# A helical minibinder on a sigma-70 region 2 domain

The surface covered here is a largely greasy patch built from neighbouring helices, with aromatic side chains at one end and arginines scattered around its rim. It belongs to an RNA polymerase sigma-70 region 2 domain-containing protein from Eubacteriales, and the sequence shown may be one domain of a longer protein. Sigma factors guide bacterial RNA polymerase to promoters.

Target sequence: MEDMRIIDLYNSRDERAIAETRRKYGPYCNKIALNLLGSPEEAEECVSDTLFAAWRQIPPLIPRSLRAFLGRVTRNLSVSRYRSLKAKRRCPGMEELLSELSDCLPDSNTLDAQVDSRALTGVITRWLDELPPRDRELFVRRYWFCDSLSDVAARMEETPQALSQRAYQLRRSLKNHLEKEGYTI

Starting minibinder, 65 residues: MNEYEKFLEVVEEILKNEPLDPEEILFLILQAYILKGITGDSEMADIFSEEEKEFVRETVQEIIQ

Predicted complex (target, then binder):
Amino acid sequence: MEDMRIIDLYNSRDERAIAETRRKYGPYCNKIALNLLGSPEEAEECVSDTLFAAWRQIPPLIPRSLRAFLGRVTRNLSVSRYRSLKAKRRCPGMEELLSELSDCLPDSNTLDAQVDSRALTGVITRWLDELPPRDRELFVRRYWFCDSLSDVAARMEETPQALSQRAYQLRRSLKNHLEKEGYTI
Amino acid sequence: MNEYEKFLEVVEEILKNEPLDPEEILFLILQAYILKGITGDSEMADIFSEEEKEFVRETVQEIIQ
């Protein structure tokens, strides 16, 4: 079904809007949530919450891209759910990303609140500025967008193994940069 | 003040008032870095689609709120 027709269903308060959105964009939203949460059950809950958010907000919201809107809502709900689960148990998908980062970032026990956090921001920003453009893209897509190594590799036209090696070298580079600035890793 | 500068003020306030893990701090720094690139029309902006740029901006707006 075309997106304009799906939006018409939302505007007419026709509950078929929910089913058509799930059919067309459910797999897309599920991939986003699964990448962050690693649990099919938690990912499905985030997809359901995304559909509920769309039902509540459309109308009056008029999304310029239904896909972009759904992706944004799903990512935000998944991050929020991850933070909640972190307090009770670790999320498997996020656990791998956090494990990768823990090897190159200071322990939370060693950070002083205001001064260290502000200094850390400047130090990491300078490190990012010094990276080649492709390395910046890799780091941002892996660690902010939380894309899988396979997806980033496909996008950047590299093998997953080659990308994994580059990501490892970037984490090592960040670790060394932070150690030179006086942080304990 | 542009969107990037507004976001940086919010990030600084969060960092002052919330006990964040270093990974959470990194996520905020990466958000700011992407937004800087998009706002400044840099080489960084060229690697993202318009849909991805809108996603980043909308995520920023939710954090600013």
């Amino acid at each position: 079904m075309e997106d304009m027709r799906i939006i018409d269903l939302y505007n007419s308060r026709d509950e078929r809007a929910i089913a058509e959105t799930r059919r067309k964009y459910g797999p897309y939203c599920n991939k986003i949530a699964l990448n962050l949460l690693g649990s099919p059950e938690e990912a499905e809950e985030c997809v359901s919450d995304t559909l509920f958010a769309a039902w509540r907000q459309i109308p009056p919201l008029i999304p310029r891209s239904l896909r972009a809107f759904l992706g944004r809502v799903t990512r935000n709900l998944s991050v929020s759910r991850y933070r909640s689960l972190k307090a009770k148990r670790r999320c498997p998908g996020m656990e791998e990303l956090l494990s990768e980062l823990s090897d190159c970032l200071p322990d939370s026990n060693t950070l002083d609140a205001q001064v260290d956090s502000r200094a850390l921001t400047g130090v990491i920003t300078r490190w990012l500025d010094e990276l080649p453009p492709r390395d910046r893209e890799l780091f941002v897509r892996r660690y902010w967008f939380c894309d899988s190594l396979s997806d980033v590799a496909a996008r950047m036209e590299e093998t997953p193994q080659a990308l994994s090696q580059r990501a490892y070298q970037l984490r090592r580079s960040l670790k060394n940069h932070l150690e030179k600035e006086g942080y304990t890793i | 003040m542009n969107e990037y500068e507004k976001f940086l003020e919010v990030v600084e306030e969060i960092l002052k008032n919330e006990p964040l893990d270093p990974e959470e701090i990194l996520f905020l720094i990466l958000q700011a870095y992407i937004l800087k690139g998009i706002t400044g029309d840099s080489e960084m902006a060229d690697i993202f689609s318009e849909e991805e740029k809108e996603f980043v901006r909308e995520t920023v707006q939710e954090i600013i709120q």

On the target, Leu98, Leu101, Leu105, Ile124, Leu128 and Phe139 supply much of the greasy surface. Tyr143, Trp144 and Phe145 add aromatic rings, while Arg118, Arg136, Arg141 and Arg155 bring positive charge. The binder lays its helix 2 along the middle of this patch, with Leu26, Leu30 and Ile34 facing the target. Helix 1 reaches the area around target Ser117 and Arg118, and helices 3 and 4 cover the side near Val140, Arg141 and Trp144.

Both the structures and the outcomes below are computed, not measured: each mutation's effect is inferred from how a structure prediction model rates the interface. Whether any of these designs binds in reality is unknown. Each design is compared with the template, the best design so far.

## 1. F27E on helix 2

Binder Phe27 sits on helix 2, where its ring rests against target Leu101. F27E replaces that ring with a shorter, negatively charged side chain. Judged against the template, the F27E variant's predicted hold on the target is looser, so Phe27 stays.

The contact with Leu101 disappears, and the one contact listed for Glu27 is a hydrogen bond from its backbone to target Trp144. A likely reason is that a charged side chain is a poor substitute for a greasy one beside leucine.

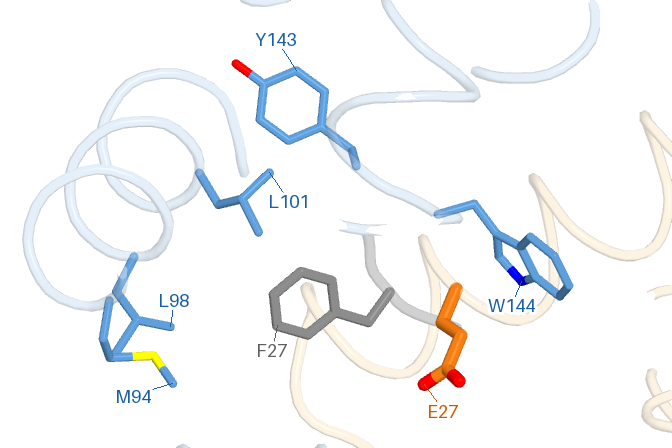
Close-up of F27E with the old side chain in gray, the new one in orange and target residues, including Leu98, Leu101 and Trp144, in blue. Dashes in these pictures mark polar contacts in a single prediction; the text follows the consensus of the predictions, so the two can differ.

## 2. Y33F on helix 2

Binder Tyr33 lies further along helix 2. It packs against target Thr125, Leu128, Asp129 and Arg136, and hydrogen-bonds to Asp129. Y33F keeps the ring but removes the hydroxyl. The verdict for this variant is a predicted equivalent binder, and the template is unchanged.

Phe33 still packs on Leu128 and Arg136, but the hydrogen bond is gone. The retained ring contacts probably offset much of that loss.

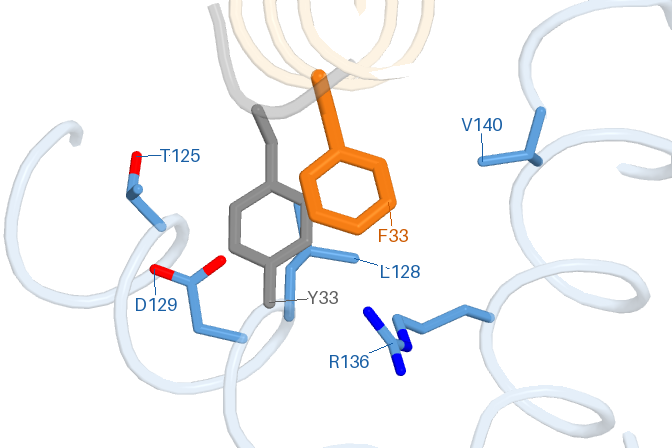
Close-up of Y33F beside target Leu128, Asp129 and Arg136.

## 3. K16S on helix 1

Binder Lys16 is on helix 1 and has no steady contact with the target. K16S swaps its long, positively charged side chain for a small polar one. Per the model, K16S probably leaves recognition of the target intact, and the template keeps Lys16.

The backbone at Ser16 now hydrogen-bonds to target Gln114, while binder Phe27 loses its packing on Leu101. The small net effect fits a position whose original side chain contributes little direct contact.

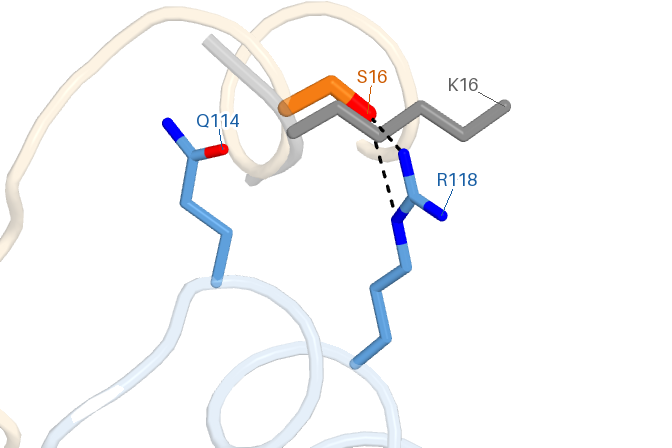
Close-up of K16S near target Gln114 and Arg118, with the old binder laid onto the new pose.

## 4. I29M on helix 2

Binder Ile29 packs against target Thr121 and Ile124 from helix 2. I29M exchanges a branched greasy side chain for a longer, more flexible one. After I29M, the binder is predicted to bind as before, and Ile29 is retained.

Met29 touches the same two target residues. Nearby, binder Ile25 gains packing on Ser117 as binder Leu15 loses it. The likely reason for the even result is that methionine preserves the greasy character of the position.

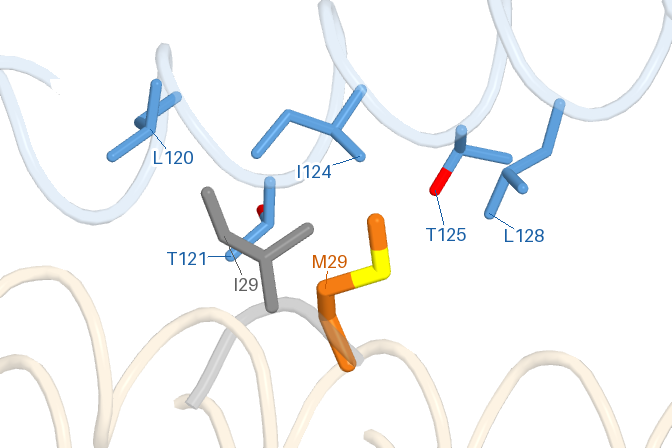
Close-up of I29M against target Thr121, Ile124 and neighbouring residues.

## 5. E51Q on helix 4

Binder Glu51 is on helix 4, where it forms a salt bridge with target Arg67. E51Q keeps nearly the same size but removes the negative charge. Predicted binding with E51Q holds, and the template remains as it was.

Gln51 has no steady contact with the target. Losing the salt bridge at no clear cost suggests that this charge pair adds little to the modelled interface.

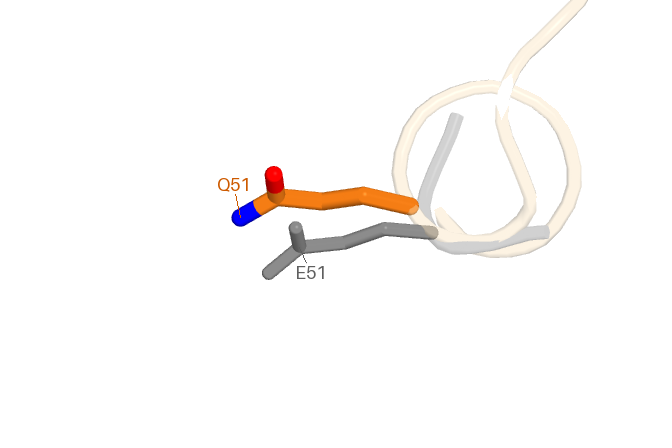
Close-up of E51Q, with the old binder laid onto the new pose and no target residue close enough to be drawn.

## 6. Y33K on helix 2

This design returns to binder Tyr33, with its packing on target Thr125, Leu128, Asp129 and Arg136 and its hydrogen bond to Asp129. Y33K gives up the ring for a long, positively charged chain. Judged against the template, the Y33K variant's predicted hold is neither firmer nor looser, so Tyr33 stays.

Lys33 packs on Leu128 and forms a salt bridge with Asp129. The pose also shifts: binder Leu15 reaches Thr121, Pro22 reaches Leu120 and Ile25 reaches Ser117, while Leu26 loses Ile124. The new opposite-charge pair may compensate for the lost ring contacts, although the shift makes that hard to isolate.

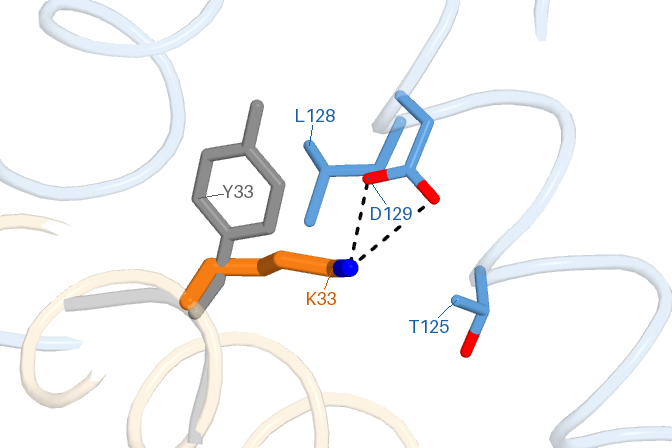
Close-up of Y33K with target Thr125, Leu128 and Asp129, the old binder laid onto the new pose.

## 7. E52Y on helix 4

Binder Glu52 sits on helix 4 and forms salt bridges with two target arginines, Arg141 and Arg155. E52Y replaces the acid with a bulky, uncharged aromatic residue. The verdict is a badly impaired binder, by prediction, and Glu52 stays in the template.

Tyr52 packs on Phe145 and Asp147 and hydrogen-bonds to Asp147, but both salt bridges are lost. The pose shifts, and binder Leu26 no longer touches Ile124. The most likely cause is the loss of a negative charge facing two positive ones.

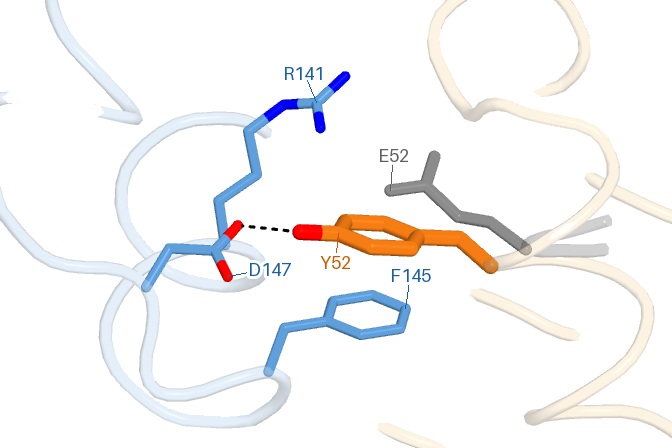
Close-up of E52Y near target Arg141, Phe145 and Asp147, with the old binder laid onto the new pose.

## 8. E12P on helix 1

Binder Glu12 lies on helix 1 and makes a salt bridge with target Arg118. E12P removes the charge and introduces proline. Per the model, E12P probably impairs recognition of the target, and the template keeps Glu12.

Pro12 has no steady target contact. Elsewhere, binder Tyr33 gains a hydrogen bond to Arg136 and Met44 packs on the same arginine, without rescuing the prediction. Proline fits poorly inside a helix, so strain there is a plausible cause alongside the lost contact.

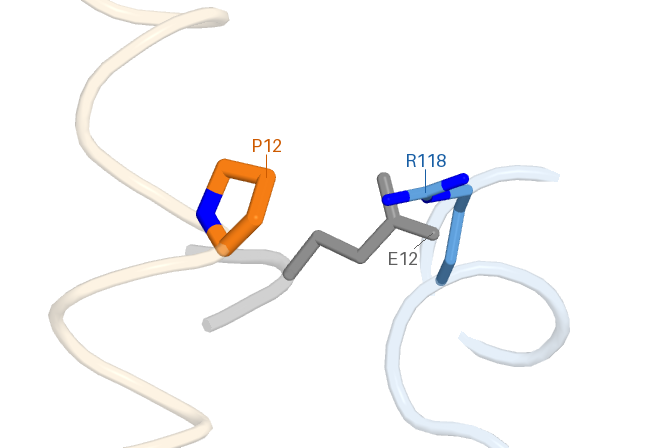
Close-up of E12P beside target Arg118.

## 9. M44F on helix 3

Binder Met44, on helix 3, packs against target Val140. M44F replaces its flexible chain with a flat aromatic ring. After M44F, the binder is predicted to bind more tightly. The mutation is carried forward, and the M44F design becomes the template.

Phe44 keeps Val140 and adds packing on Arg136, while binder Tyr33 gains a hydrogen bond to that same arginine. The broader contact of the aromatic ring is a likely reason for the gain.

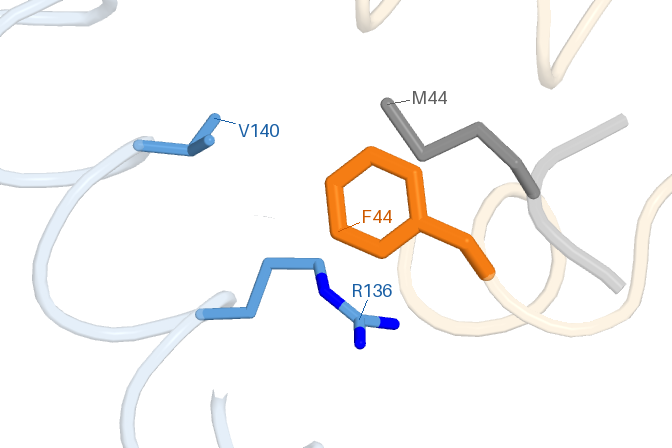
Close-up of M44F against target Arg136 and Val140.

## 10. L15I on helix 1

Binder Leu15 packs on target Ser117 from helix 1. L15I, made on the M44F template, keeps the side chain greasy and the same size but changes its branching. Predicted binding with L15I improves, so the mutation is carried forward and the template now holds M44F/L15I.

Ile15 still packs on Ser117. Around it, the backbone of binder Glu12 gains a hydrogen bond to Ser117 and Ile25 gains packing on Leu111, while Phe48 loses Arg141. These neighbouring gains may help, but the contact at position 15 itself does not explain the improvement.

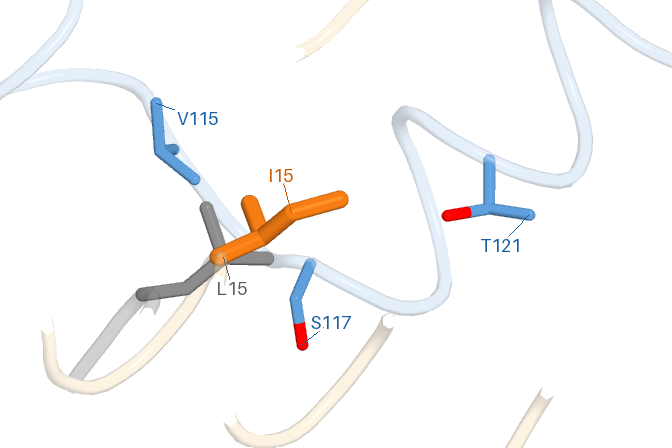
Close-up of L15I near target Val115, Ser117 and Thr121.

## 11. E12N on helix 1

In the current template, binder Glu12 packs on target Ser117 and Arg118, and its backbone hydrogen-bonds to Ser117. E12N substitutes a shorter, neutral polar side chain. Judged against the template, the E12N variant's predicted hold is neither firmer nor looser, and Glu12 stays.

Asn12 keeps the backbone bond and the packing on Arg118, and adds a hydrogen bond to Thr121. Binder Glu9 also forms a salt bridge with Arg118. Polar contacts and a nearby replacement charge probably cover for the missing acid.

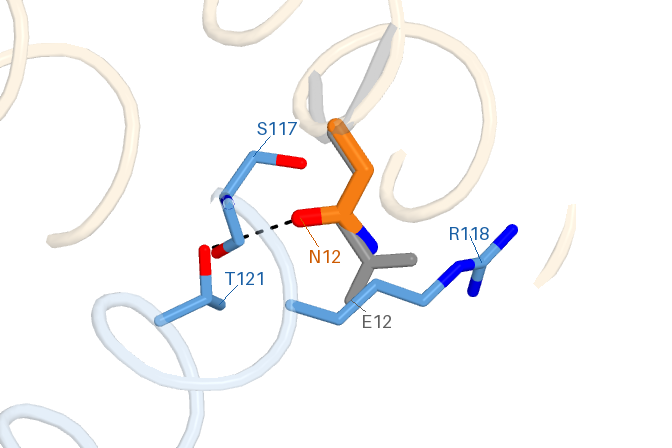
Close-up of E12N with target Ser117, Arg118 and Thr121, the old binder laid onto the new pose.

## 12. I29Y on helix 2

Binder Ile29 now packs on target Leu120, Thr121 and Ile124. I29Y puts a much larger ring with a hydroxyl in its place. The verdict is a predicted impaired binder, and Ile29 is kept.

Tyr29 retains all three packing contacts and hydrogen-bonds to Thr121 and to the backbone of Ser117. Yet the pose shifts, costing Glu12 its backbone bond to Ser117 and Tyr33 its bond to Arg136. The added bulk probably disturbs the fit more than the new bonds repay.

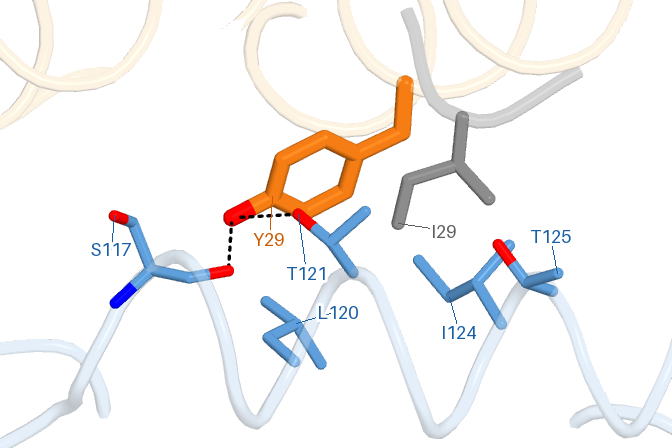
Close-up of I29Y among target Ser117, Leu120, Thr121 and Ile124.

## 13. E52F on helix 4

Binder Glu52 still bridges target Arg141 and Arg155, and also packs on Phe145. E52F places a greasy ring there. Per the model, E52F probably impairs recognition of the target severely, and the template is unchanged.

Phe52 packs on Trp144 and Phe145, but both salt bridges vanish. Binder Val56 loses Trp144, while Leu8 gains Thr121 and Phe27 gains Leu97. As with E52Y, aromatic contact does not appear to make up for the lost negative charge.

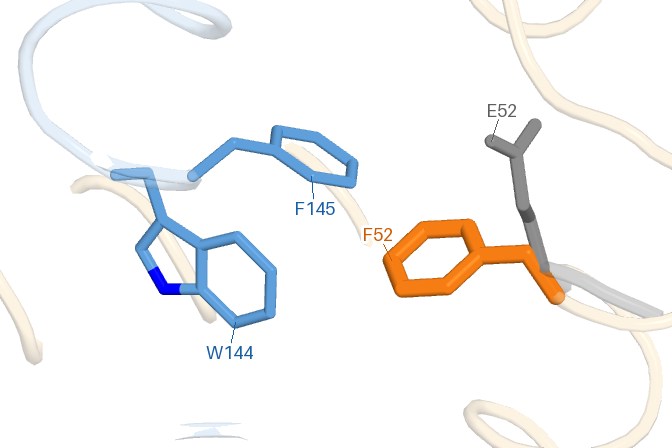
Close-up of E52F against target Trp144 and Phe145, with the old binder laid onto the new pose.

## 14. L30F on helix 2

Binder Leu30, in the middle of helix 2, packs on target Leu128, Phe139, Tyr143 and Trp144. L30F exchanges it for a larger, rigid ring. After L30F, the binder is expected to bind more loosely, so Leu30 stays.

Phe30 gains Ile124 but loses Tyr143. Nearby, binder Glu23 loses Leu101 and Leu26 loses Phe139. The ring is probably too bulky for a spot that leucine already fills well.

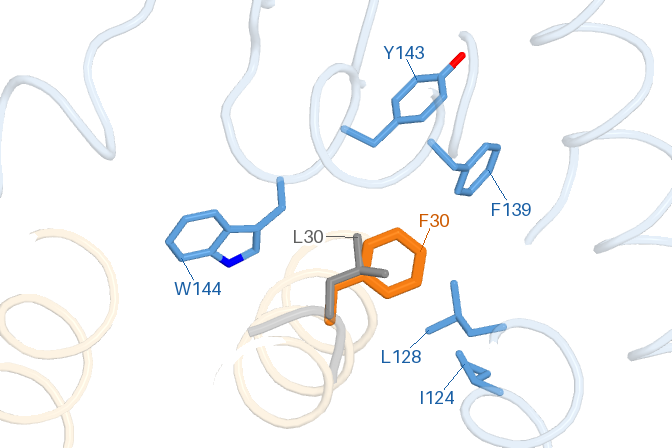
Close-up of L30F amid target Ile124, Leu128, Phe139, Tyr143 and Trp144.

## 15. E12T on helix 1

Binder Glu12 again starts with its backbone hydrogen bond to target Ser117 and its packing on Ser117 and Arg118. E12T brings in a small, neutral side chain. Predicted binding with E12T holds, and the template keeps Glu12.

Thr12 preserves the backbone bond and the packing on Arg118. That probably explains the tolerance, and it suggests that a negative charge is not essential here.

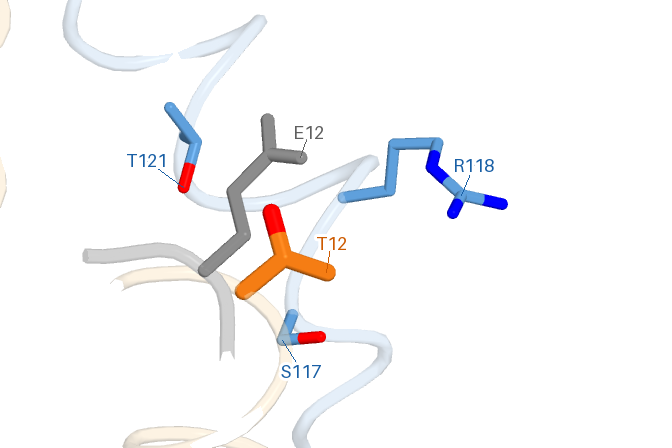
Close-up of E12T near target Ser117, Arg118 and Thr121.

## 16. I15N on helix 1

Binder Ile15 packs on target Ser117. I15N replaces this greasy side chain with a polar one. Judged against the template, the I15N variant's predicted hold is far looser, and Ile15 is retained.

Asn15 packs on Ala113, and its side chain hydrogen-bonds to that residue's backbone. The pose shifts: Glu12 loses its contacts with Ser117 and Arg118, and Ile25 loses Leu111. At the far end, binder Phe55 packs on Tyr28 and Glu58 contacts Ser65. The likely cause is the loss of greasy character at position 15.

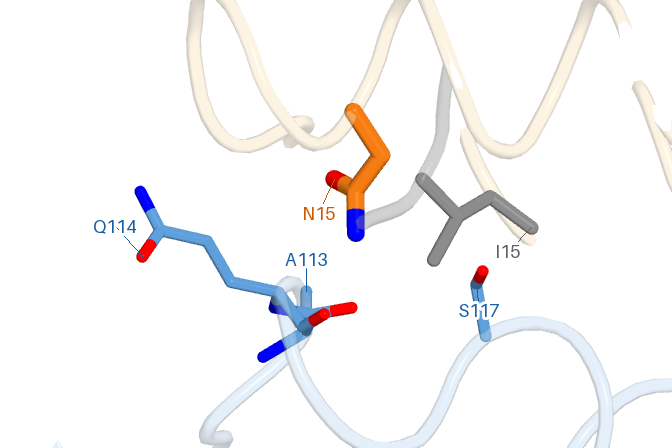
Close-up of I15N with target Ala113, Gln114 and Ser117, the old binder laid onto the new pose.

## The best design and what this target wants

The overall best design is the starting binder with M44F/L15I, predicted to bind better than the start.

Final sequence: MNEYEKFLEVVEEIIKNEPLDPEEILFLILQAYILKGITGDSEFADIFSEEEKEFVRETVQEIIQ

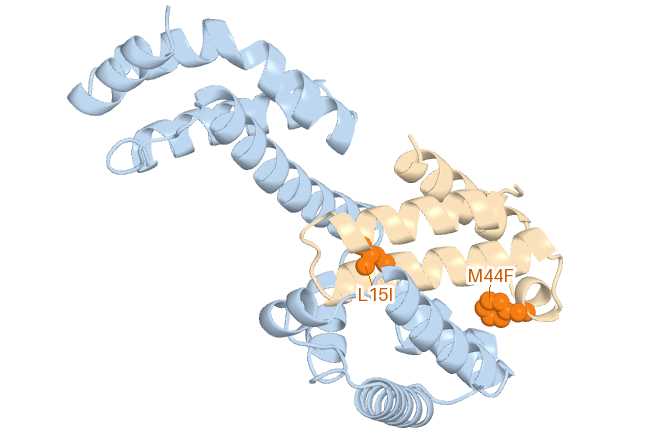
The whole final complex, with the target in pale blue, the binder in pale orange and the side chains that differ from the start as orange spheres.

The predictions favor a greasy helix 2 along the middle of the patch. Position 30 favors leucine over phenylalanine. Position 29 accepts isoleucine or methionine, but not the bulk of tyrosine. Position 27 favors phenylalanine over glutamate, though its packing on target Leu101 can vanish, as in K16S, without a clear penalty.

On helix 1, position 15 wants a greasy side chain: isoleucine is preferred to leucine, and asparagine is strongly disfavored. Position 12 tolerates glutamate, asparagine or threonine, but proline is best avoided. On helix 3, phenylalanine at position 44 is favored over methionine, plausibly because it reaches both Arg136 and Val140.

The clearest charge requirement is at position 52 on helix 4, where glutamate faces target Arg141 and Arg155. Both aromatic replacements are predicted to be far worse, so this acid should be kept. Not every polar contact matters as much: position 51 tolerates losing its salt bridge, and position 33 accepts tyrosine, phenylalanine or lysine.

Leu26 and Ile34 also face the greasy patch, but no mutation tests them here, so their importance is inferred from contacts alone. For the next design, the predictions favor preserving the leucine at 30 and the acid at 52, keeping position 15 greasy, and avoiding oversized rings at 29 and 30.